Fitting an antibody Fv to a bacterial monooxygenase

The site on this antibiotic biosynthesis monooxygenase from Rhodobacterales is chemically mixed: small nonpolar side chains and a tryptophan lie among acids, bases and exposed backbone, spread over helices, strands and loops. A binder has to cover the greasy parts without stranding the polar ones. All structures and binding effects here are computed from models, and none is measured.

Target sequence: MIYLVAMHRAHPGCEGVLKQSLVALIAPTRAEAGCIRYELHEARGHPGRFLFYEVWETQAHLDAHAASAHLAAYNETSRDWIAATELLPLDFVA

Starting Fv: VH: EVKLEESGGGLVQPGGSMKLSCVASRFNFELNLMNWVRQSPEKGLEWVAQIASKPDNYATHYAESVKGRFTISRDDSKSSVYLQMNNLRAEDTGIYYCTGVSLDNWGQGTLVTVSA VL: DIVMTQAAPSVPVTPGESVSISCRSSKSLLVDPGYTLLYWFLQRPGQSPQLLIYRVSNRASGVPDRFSGSGSGTAFTLRISRVEAEDVGVYYCMQMLEYPFTFGAGTKLELK

A model of the two together, with the target as the first chain:
């Protein structure tokens, strides 16, 4: 099991368009082999600050996701809308 | 390749009005915010206004020096952004550029001269 | 408003030398914990501005590797190694952290 959080912050003025692009990743990502959990949240009171909580069966599945066509298309179109991104790998505790 | 073409500049007297236009091509215009930036010898480059795309409710922002006098707008069907300038002052003289979110593409600009 | 300060209005340089252009912001430009929203532009004589460096240190497409950016927090530097004649022009720094977005006053690069 691979657990991670992916955080994204929008450039000023791009909060809605980034949200729309992130939501569009949900269905194709959940259809991928090995996708156990793929959930998007926006920070309360902080428009444009997004968090994905992700659970993948294996590292190979996560690597395939990183190479997917839908993620490549998202990265190409959204590059200028993102002010910050951070990936935080997690260990399961409880 | 993104292409931005500004137009509508010219000579205007103080207190007058003018509307600038910018047409974008080869660009997913309807999903991207647009800016106006101006340049004068006295102040150099100055960000003027921004209009967000439809997913951001076309939200607008203005430099303090132009609030209440300038209005930015857009027409997504024409891939165009506009700047309506009212109550023009000598300090508004300059070259006006439109640009996208990252300021990575600039047109040639359109000259606005405010002179008696 | 975030004030962007380029203390030097001009910098003389001999072709082939290296030069640095400084920029300071009145507030940290870090988007915690992510990028720093500091940008550099060049305007050559008779031309429109062009983006050189985005987010402190990333060269825009087509920009030679003799241009580099560095800095953090409130202090930033654009370095030009082996200056060429086509590098003459005015260099601007800009912040896009918060409205209103603001430019420095510019630093003119001049050949000695």
């Amino acid at each position: 099991m691979i657990y991670l959080v992916a955080m994204h912050r929008a450039h000023p003025g791009c909060e809605g368009v980034l949200k729309q692009s992130l939501v569009a990743l949900i269905a194709p990502t959940r259809a991928e082999a090995g996708c156990i959990r793929y959930e998007l949240h926006e920070a309360r009171g902080h428009p444009g600050r997004f968090l994905f909580y992700e659970v993948w069966e294996t590292q190979a599945h996560l690597d395939a996701h990183a190479a997917s066509a839908h993620l490549a298309a998202y990265n190409e179109t959204s590059r200028d809308w993102i002010a910050a991104t951070e990936l935080l790998p997690l260990d399961f505790v409880a | 390749e993104v292409k931005l073409e500004e137009s509508g500049g010219g000579l205007v007297q103080p207190g007058g009005s003018m509307k600038l236009s910018c047409v974008a091509s080869r660009f997913n215009f309807e999903l991207n915010l647009m800016n106006w930036v101006r340049q004068s010898p006295e102040k150099g480059l100055e960000w003027v206004a921004q209009i967000a795309s439809k997913p951001d409710n076309y939200a607008t922002h203005y430099a303090e020096s132009v609030k209440g006098r300038f209005t930015i707008s857009r027409d997504d069907s024409k891939s165009s952004v506009y700047l309506q300038m009212n109550n023009l002052r000598a300090e508004d003289t300059g070259i006006y550029y439109c640009t996208g979110v990252s300021l990575d593409n600039w047109g040639q600009g359109t000259l606005v001269t405010v002179s008696a | 408003d975030i004030v962007m300060t380029q203390a030097a209005p001009s910098v003389p340089v001999t072709p082939g030398e290296s030069v640095s252009i400084s920029c300071r912001s009145s507030k940290s430009l870090l988007v915690d914990p992510g990028y720093t929203l500091l940008y550099w532009f060049l305007q050559r004589p008779g031309q429109s501005p062009q983006l050189l460096i985005y987010r402190v240190s990333n060269r825009a497409s087509g920009v030679p590797d003799r241009f580099s950016g560095s800095g953090s927090g409130t202090a930033f530097t654009l370095r030009i190694s082996r200056v060429e004649a086509e590098d003459v022009g005015v260099y601007y720094c800009m912040q896009m952290l918060e409205y209103p977005f603001t430019f420095g006053a510019g630093t003119k690069l001049e050949l000695k």

Numbering is sequential along each chain. Binder residues are marked HC (heavy chain) or LC (light chain), and unmarked residues belong to the target. At the outset, the HC faces the helical stretches around Val17 and Trp81, while the LC covers the His11–Pro12 loop and the strands carrying Arg9 and Ala83 through Glu86. Each round mutates the best design so far, the parent.

1. Grafting LC D32G and LC Y99V onto the parent leaves its predicted grip about unchanged. LC Asp32 gives up a backbone hydrogen bond to Arg9, LC Tyr99 gives up its contact with Pro12, and neither replacement finds a steady partner. New contacts elsewhere, including a hydrogen bond from LC Tyr35 to Thr85, may compensate. The starting design remains the parent.

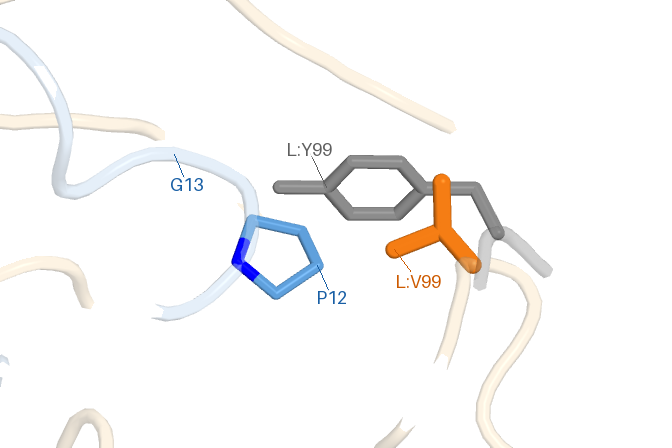
LC Y99V beside Pro12 and Gly13, with the old side chain gray, the new one orange and target residues blue. Throughout, dashed lines are the polar contacts of just the one model drawn; the discussion ignores those that don't recur across predictions.

2. Per the model, binding after LC P33I and LC Y35F moves downward. In CDR-L1, position 33 leaves Glu86 for Met7, and the ring at 35 shifts from Ala83 and Ala84 to Ala84, Thr85 and Glu86. Isoleucine against methionine is reasonable chemistry, so the loss may lie elsewhere: HC Pro55 leaves Gly16, and LC Leu37 leaves His11. Neither mutation is kept.

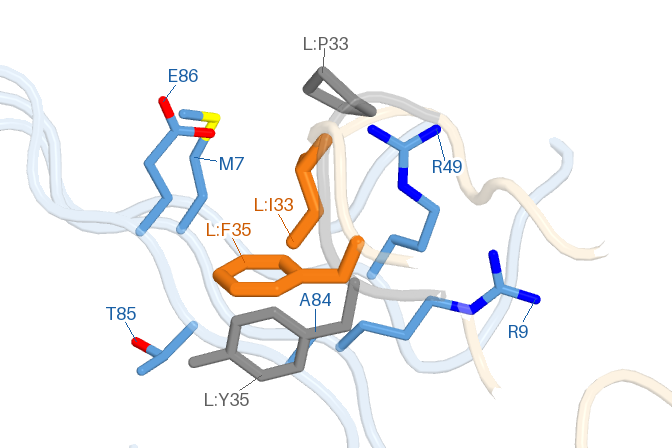
LC P33I and LC Y35F near Met7, Ala84, Thr85 and Glu86, with the old binder laid onto the new pose.

3. If HC Q50I and HC S102E are introduced, binding is expected to stay about the same. HC Gln50 only grazes Pro12 and Gly13, so isoleucine has little to lose there. In CDR-H3, position 102 trades Asp80 for His11, plausibly a more comfortable neighbor for a carboxylate. The parent stands.

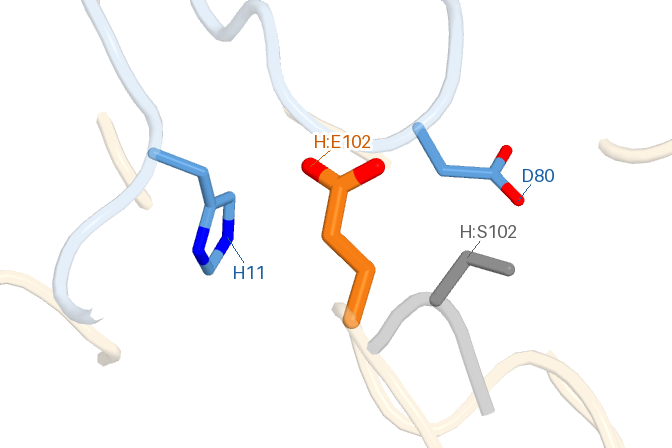
HC S102E with His11 and Asp80.

4. As for HC D56S with LC Y99L, the binder ends up binding far worse in the prediction, and the model cannot place it reliably. In the parent, HC Asp56 hydrogen-bonds to the backbone of Glu15, Gly16 and Val17, where a helix begins and free amide groups suit a carboxylate. Since a change at LC Tyr99 was tolerated in round 1, losing this cap is the likelier cause, though unproven. Both are dropped.

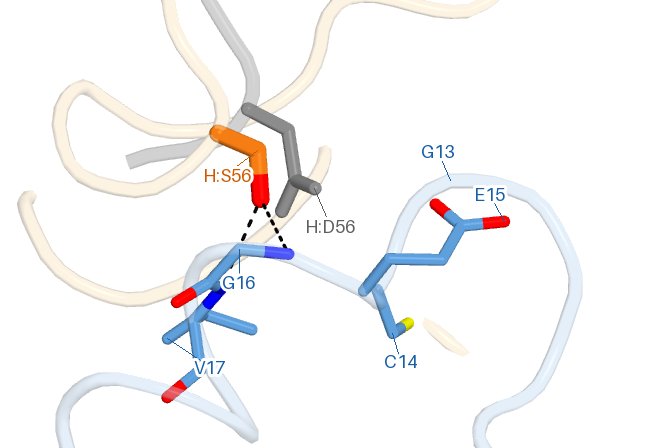
HC D56S at the target segment from Gly13 to Val17.

5. Following LC P33N and LC Y99P, the target is predicted to be bound far worse than by the parent. LC Asn33 does hydrogen-bond to Glu86, but LC Pro99 hardly reaches Pro12, HC Asn32 loses its bond to Trp81, and LC Leu37 leaves Ala83. Moving prolines in and out of two loops may disturb their shapes. The pair is discarded.

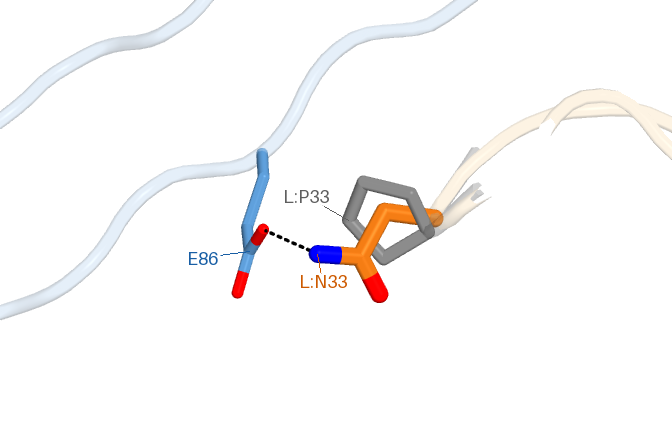
LC P33N next to Glu86.

6. Adding HC L31I and LC P33K loosens the modelled grip. HC Leu31 in CDR-H1 spans Val17 and Trp81, whereas isoleucine, branching closer to the backbone, reaches only Trp81. LC Lys33 lies against Glu86 without forming a salt bridge. The lost Val17 contact is a plausible cost, but the two effects are entangled, and the parent is retained.

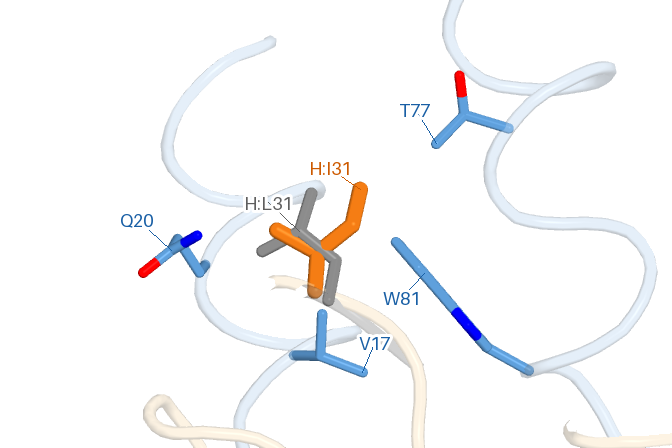
HC L31I among Val17, Gln20, Thr77 and Trp81.

7. Per the model, LC D32E alone moves binding upward. The backbone hydrogen bond to Arg9 goes, and the longer side chain rests against Ala84, although this brings its charge near Glu86. LC Tyr35 also leaves Ala83 and gains a hydrogen bond to Thr85. The extra methylene apparently lets CDR-L1 sit better on the strand. This design becomes the parent.

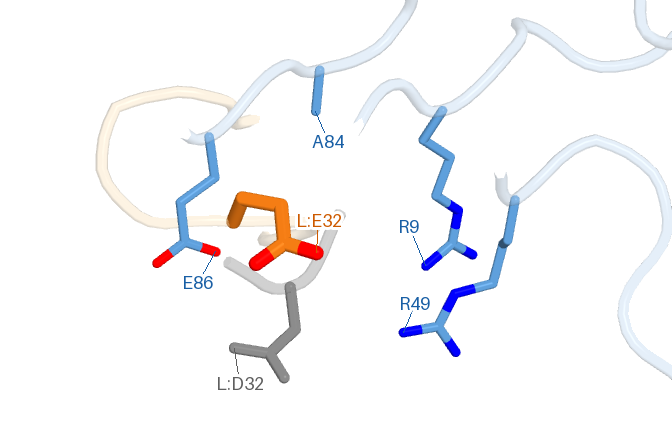
LC D32E with Arg9, Arg49, Ala84 and Glu86.

8. If HC N32V and LC Y35H go in, binding is expected to weaken sharply. Valine cannot make HC Asn32's hydrogen bond to Trp81 and loses the contact altogether. LC His35 keeps Ala84 but releases Thr85, and LC Val31 and LC Glu32 both come off Ala84. Both chains seem to lose footing, and neither mutation survives.

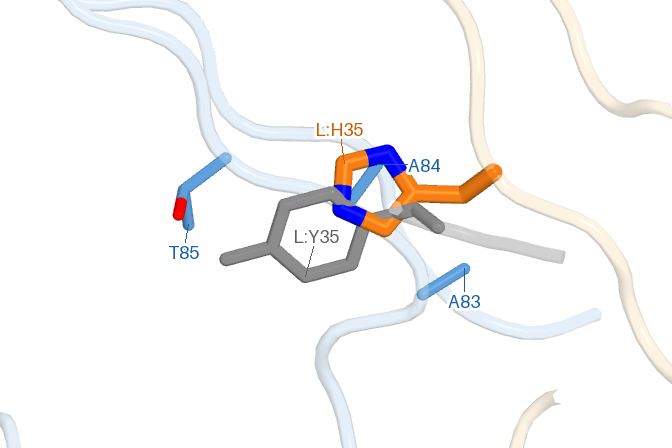
LC Y35H beside Ala83, Ala84 and Thr85.

9. With HC N32I and HC S102N, the binder ends up with far worse predicted binding. HC Asn102 makes hydrogen bonds to His11 and Asp80, where serine only brushed Asp80, but HC Ile32 scarcely meets Trp81. A branched hydrocarbon at HC 32 has now accompanied two large losses, which suggests a poor fit, although neither round isolates it. The parent is unchanged.

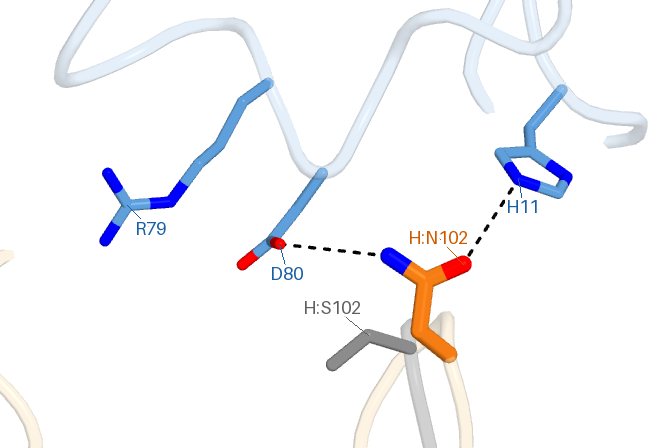
HC S102N with His11, Arg79 and Asp80.

10. Following HC L31H and HC S102Y, the computed hold on the target is far worse than the parent's. HC His31 still touches Val17 and Trp81, but with a polar ring where leucine offered hydrocarbon. HC Tyr102 reaches His11 and Asp80, while neighboring HC Val101 loses Asp80. Misplaced polarity or crowding could be responsible. Both are set aside.

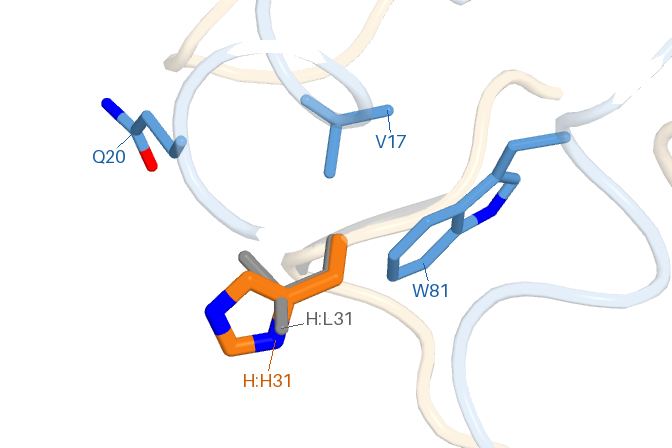
HC L31H against Val17, Gln20 and Trp81.

11. Grafting LC V31A and LC Y99K onto the parent greatly loosens its predicted grip. LC Val31 lies against Arg9 and Ala84, while alanine only skims Arg9. In this parent, LC Tyr99 both covers Pro12 and hydrogen-bonds to the Gly13 backbone, and lysine does neither. Thinning two LC contacts at once probably costs too much, and the pair is dropped.

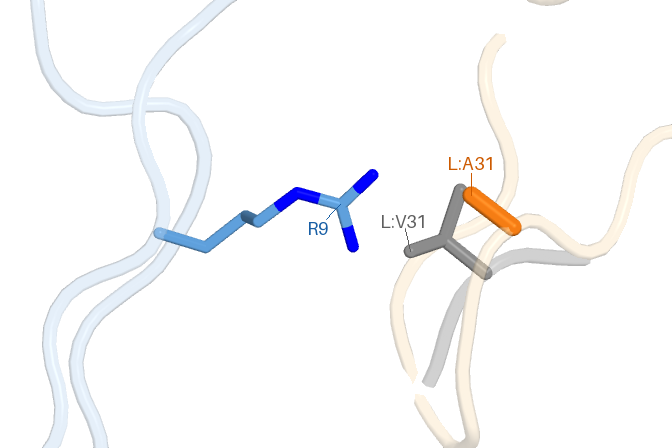
LC V31A near Arg9, with the old binder laid onto the new pose.

12. Modelled binding after LC Y39N and LC Y99D moves downward. LC Tyr39 has only a glancing contact with His11, and asparagine has no steady one. LC Asp99 abandons Pro12 and Gly13, and LC Phe101 also leaves Pro12. Aromatic rings stack well against proline, so uncovering it is a reasonable explanation. The parent stays.

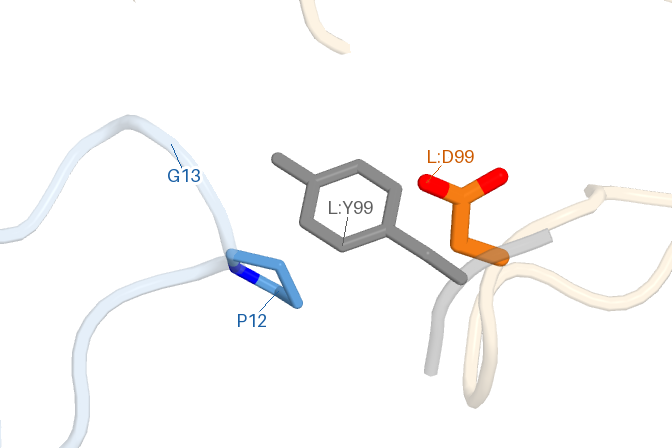
LC Y99D beside Pro12 and Gly13.

13. If HC S102H and LC Y35F are introduced, predicted binding stays about the same. LC Phe35 gives up the hydrogen bond to Thr85 but lies along Ala83, Ala84 and Thr85. HC His102 bonds to the Asp80 backbone, and HC Arg26 gains a salt bridge to Asp80. The tyrosine hydroxyl appears dispensable, or else these gains offset it. Neither is carried forward.

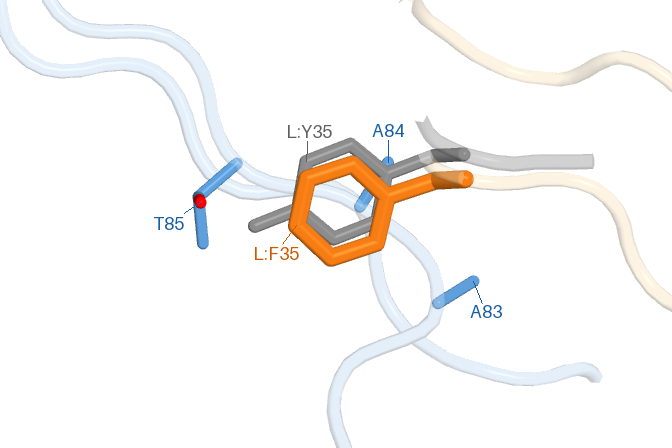
LC Y35F along Ala83, Ala84 and Thr85.

14. As for LC P33F with LC Y35S, the binder ends up binding better in the model. LC Pro33 has no steady contact in this parent, whereas phenylalanine spreads over Met7, Ala84, Thr85 and Glu86. LC Ser35 keeps Ala84 and hydrogen-bonds to the Ala83 backbone, and LC Glu32 moves against Arg9. In effect the loop's aromatic ring changes position, and the small serine may make room for it. The pair enters the parent together.

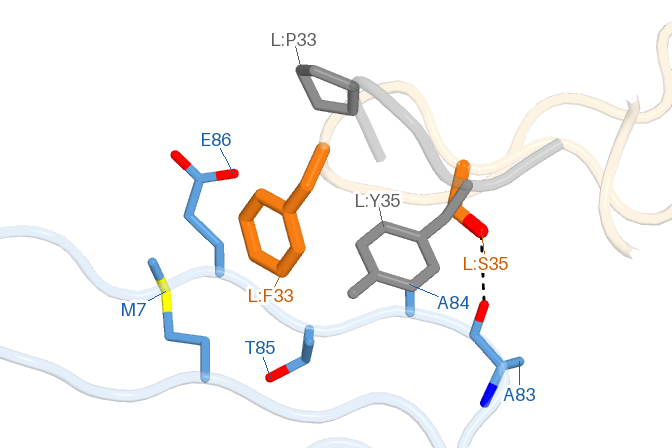
LC P33F and LC Y35S with Met7 and the strand from Ala83 to Glu86.

15. Following HC D56E and LC L97W, the target is predicted to be bound far worse. HC Glu56 keeps backbone bonds to Gly16 and Val17 but loses the one to Glu15, and HC Leu33 leaves Cys14. LC Trp97 reaches Arg9 and Pro12, where leucine only grazed Pro12. The helix cap may need aspartate's exact length, though the bulky tryptophan could also be at fault. Both are dropped.

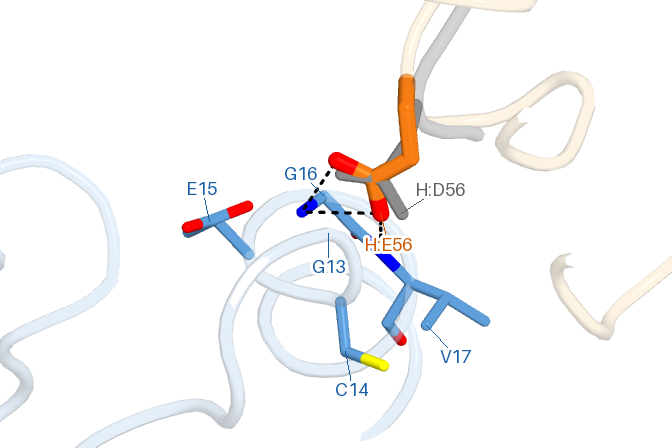
HC D56E at the target segment from Gly13 to Val17.

16. Putting HC L31V into the parent loosens its predicted grip. Like isoleucine in round 6, valine keeps Trp81 and loses Val17, and this time there is no second mutation to share the blame. The position seems to need a nonpolar side chain long enough to bridge the two helices. HC Leu31 stays.

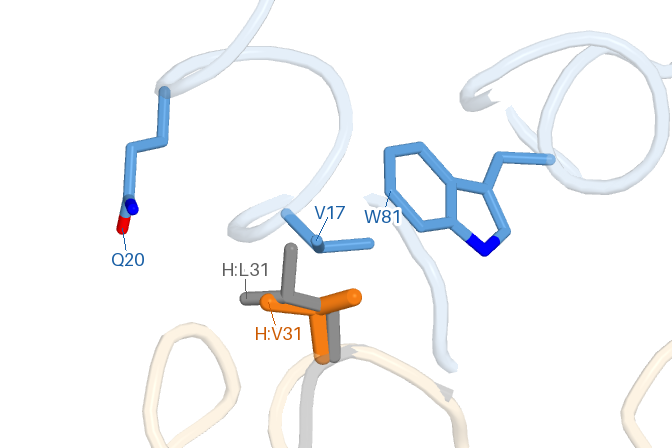
HC L31V with Val17, Gln20 and Trp81.

17. Per the model, binding after HC D104E and LC M96R moves upward. HC Asp104 sits near the like charge of Asp80, while glutamate makes no steady contact. LC Arg96 settles against His11, which methionine only brushed. Less repulsion and fuller contact could each contribute. HC Asn32 loses Trp81 here, so that contact is evidently not essential. Both mutations join the parent.

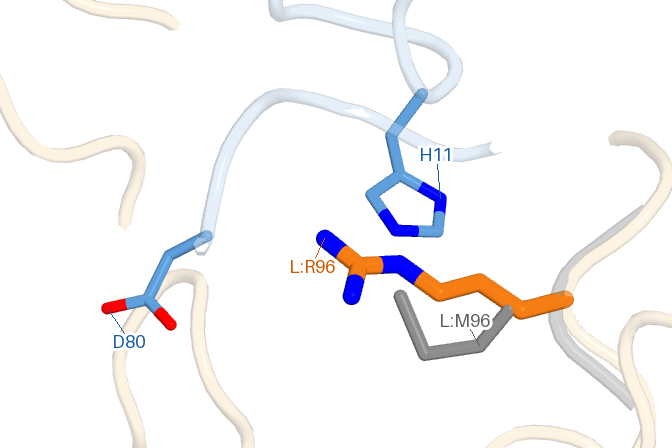
LC M96R with His11 and Asp80.

18. If HC Q50N and LC S35W are introduced, binding is expected to weaken greatly. HC Asn50 loses glutamine's faint touch on Pro12 and Gly13. LC Trp35 covers Ala83 through Thr85 but forfeits serine's backbone hydrogen bond, and LC Tyr99 loses its bond to Gly13. With LC Phe33 already on this strand, a second large ring may crowd the loop. The parent is kept.

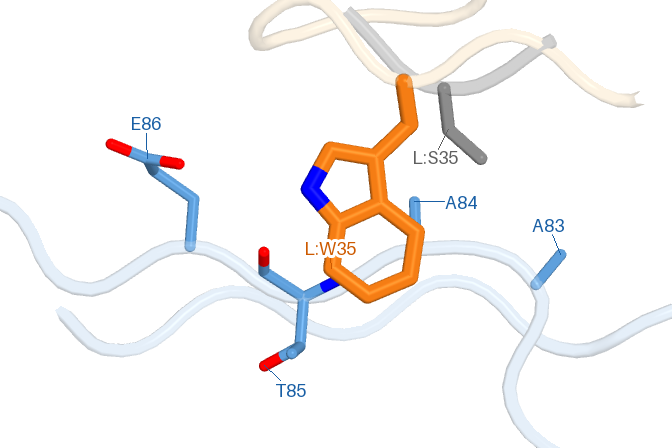
LC S35W along the strand from Ala83 to Glu86.

The best design is that of round 17, carrying HC D104E and LC D32E, P33F, Y35S and M96R. It is predicted to bind far better than the starting Fv, and its interface is modelled with confidence.

Final Fv: VH: EVKLEESGGGLVQPGGSMKLSCVASRFNFELNLMNWVRQSPEKGLEWVAQIASKPDNYATHYAESVKGRFTISRDDSKSSVYLQMNNLRAEDTGIYYCTGVSLENWGQGTLVTVSA VL: DIVMTQAAPSVPVTPGESVSISCRSSKSLLVEFGSTLLYWFLQRPGQSPQLLIYRVSNRASGVPDRFSGSGSGTAFTLRISRVEAEDVGVYYCMQRLEYPFTFGAGTKLELK

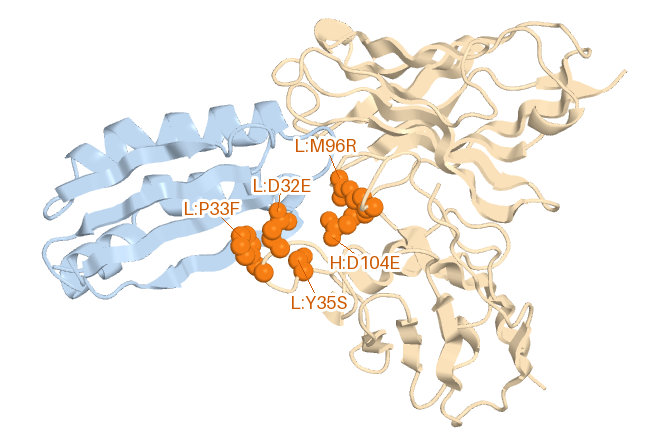
The final complex, target pale blue and binder pale orange, with side chains that differ from the start as orange spheres.

On the helical side, the predictions favor aspartate at HC 56 to cap the Glu15–Val17 backbone and leucine at HC 31 to span Val17 and Trp81. HC Leu33, HC Pro55 and HC Val101 supply nonpolar contacts around them. On the strands, they favor glutamate at LC 32, which in the final model forms salt bridges with Arg9 and Arg49, and phenylalanine at LC 33 paired with a small hydrogen-bonding serine at LC 35. In between, LC Tyr99 and LC Phe101 give Pro12 aromatic cover, and LC Arg96, introduced together with HC Glu104, meets His11.

The predictions argue against shortening HC Leu31. Less firmly, because these mutations came in pairs, they disfavor changing the length of HC Asp56, branched hydrocarbons at HC 32, charge or proline at LC 99, and a second bulky ring beside LC Phe33. At this site, an added contact seems to help only when the surrounding ones still fit.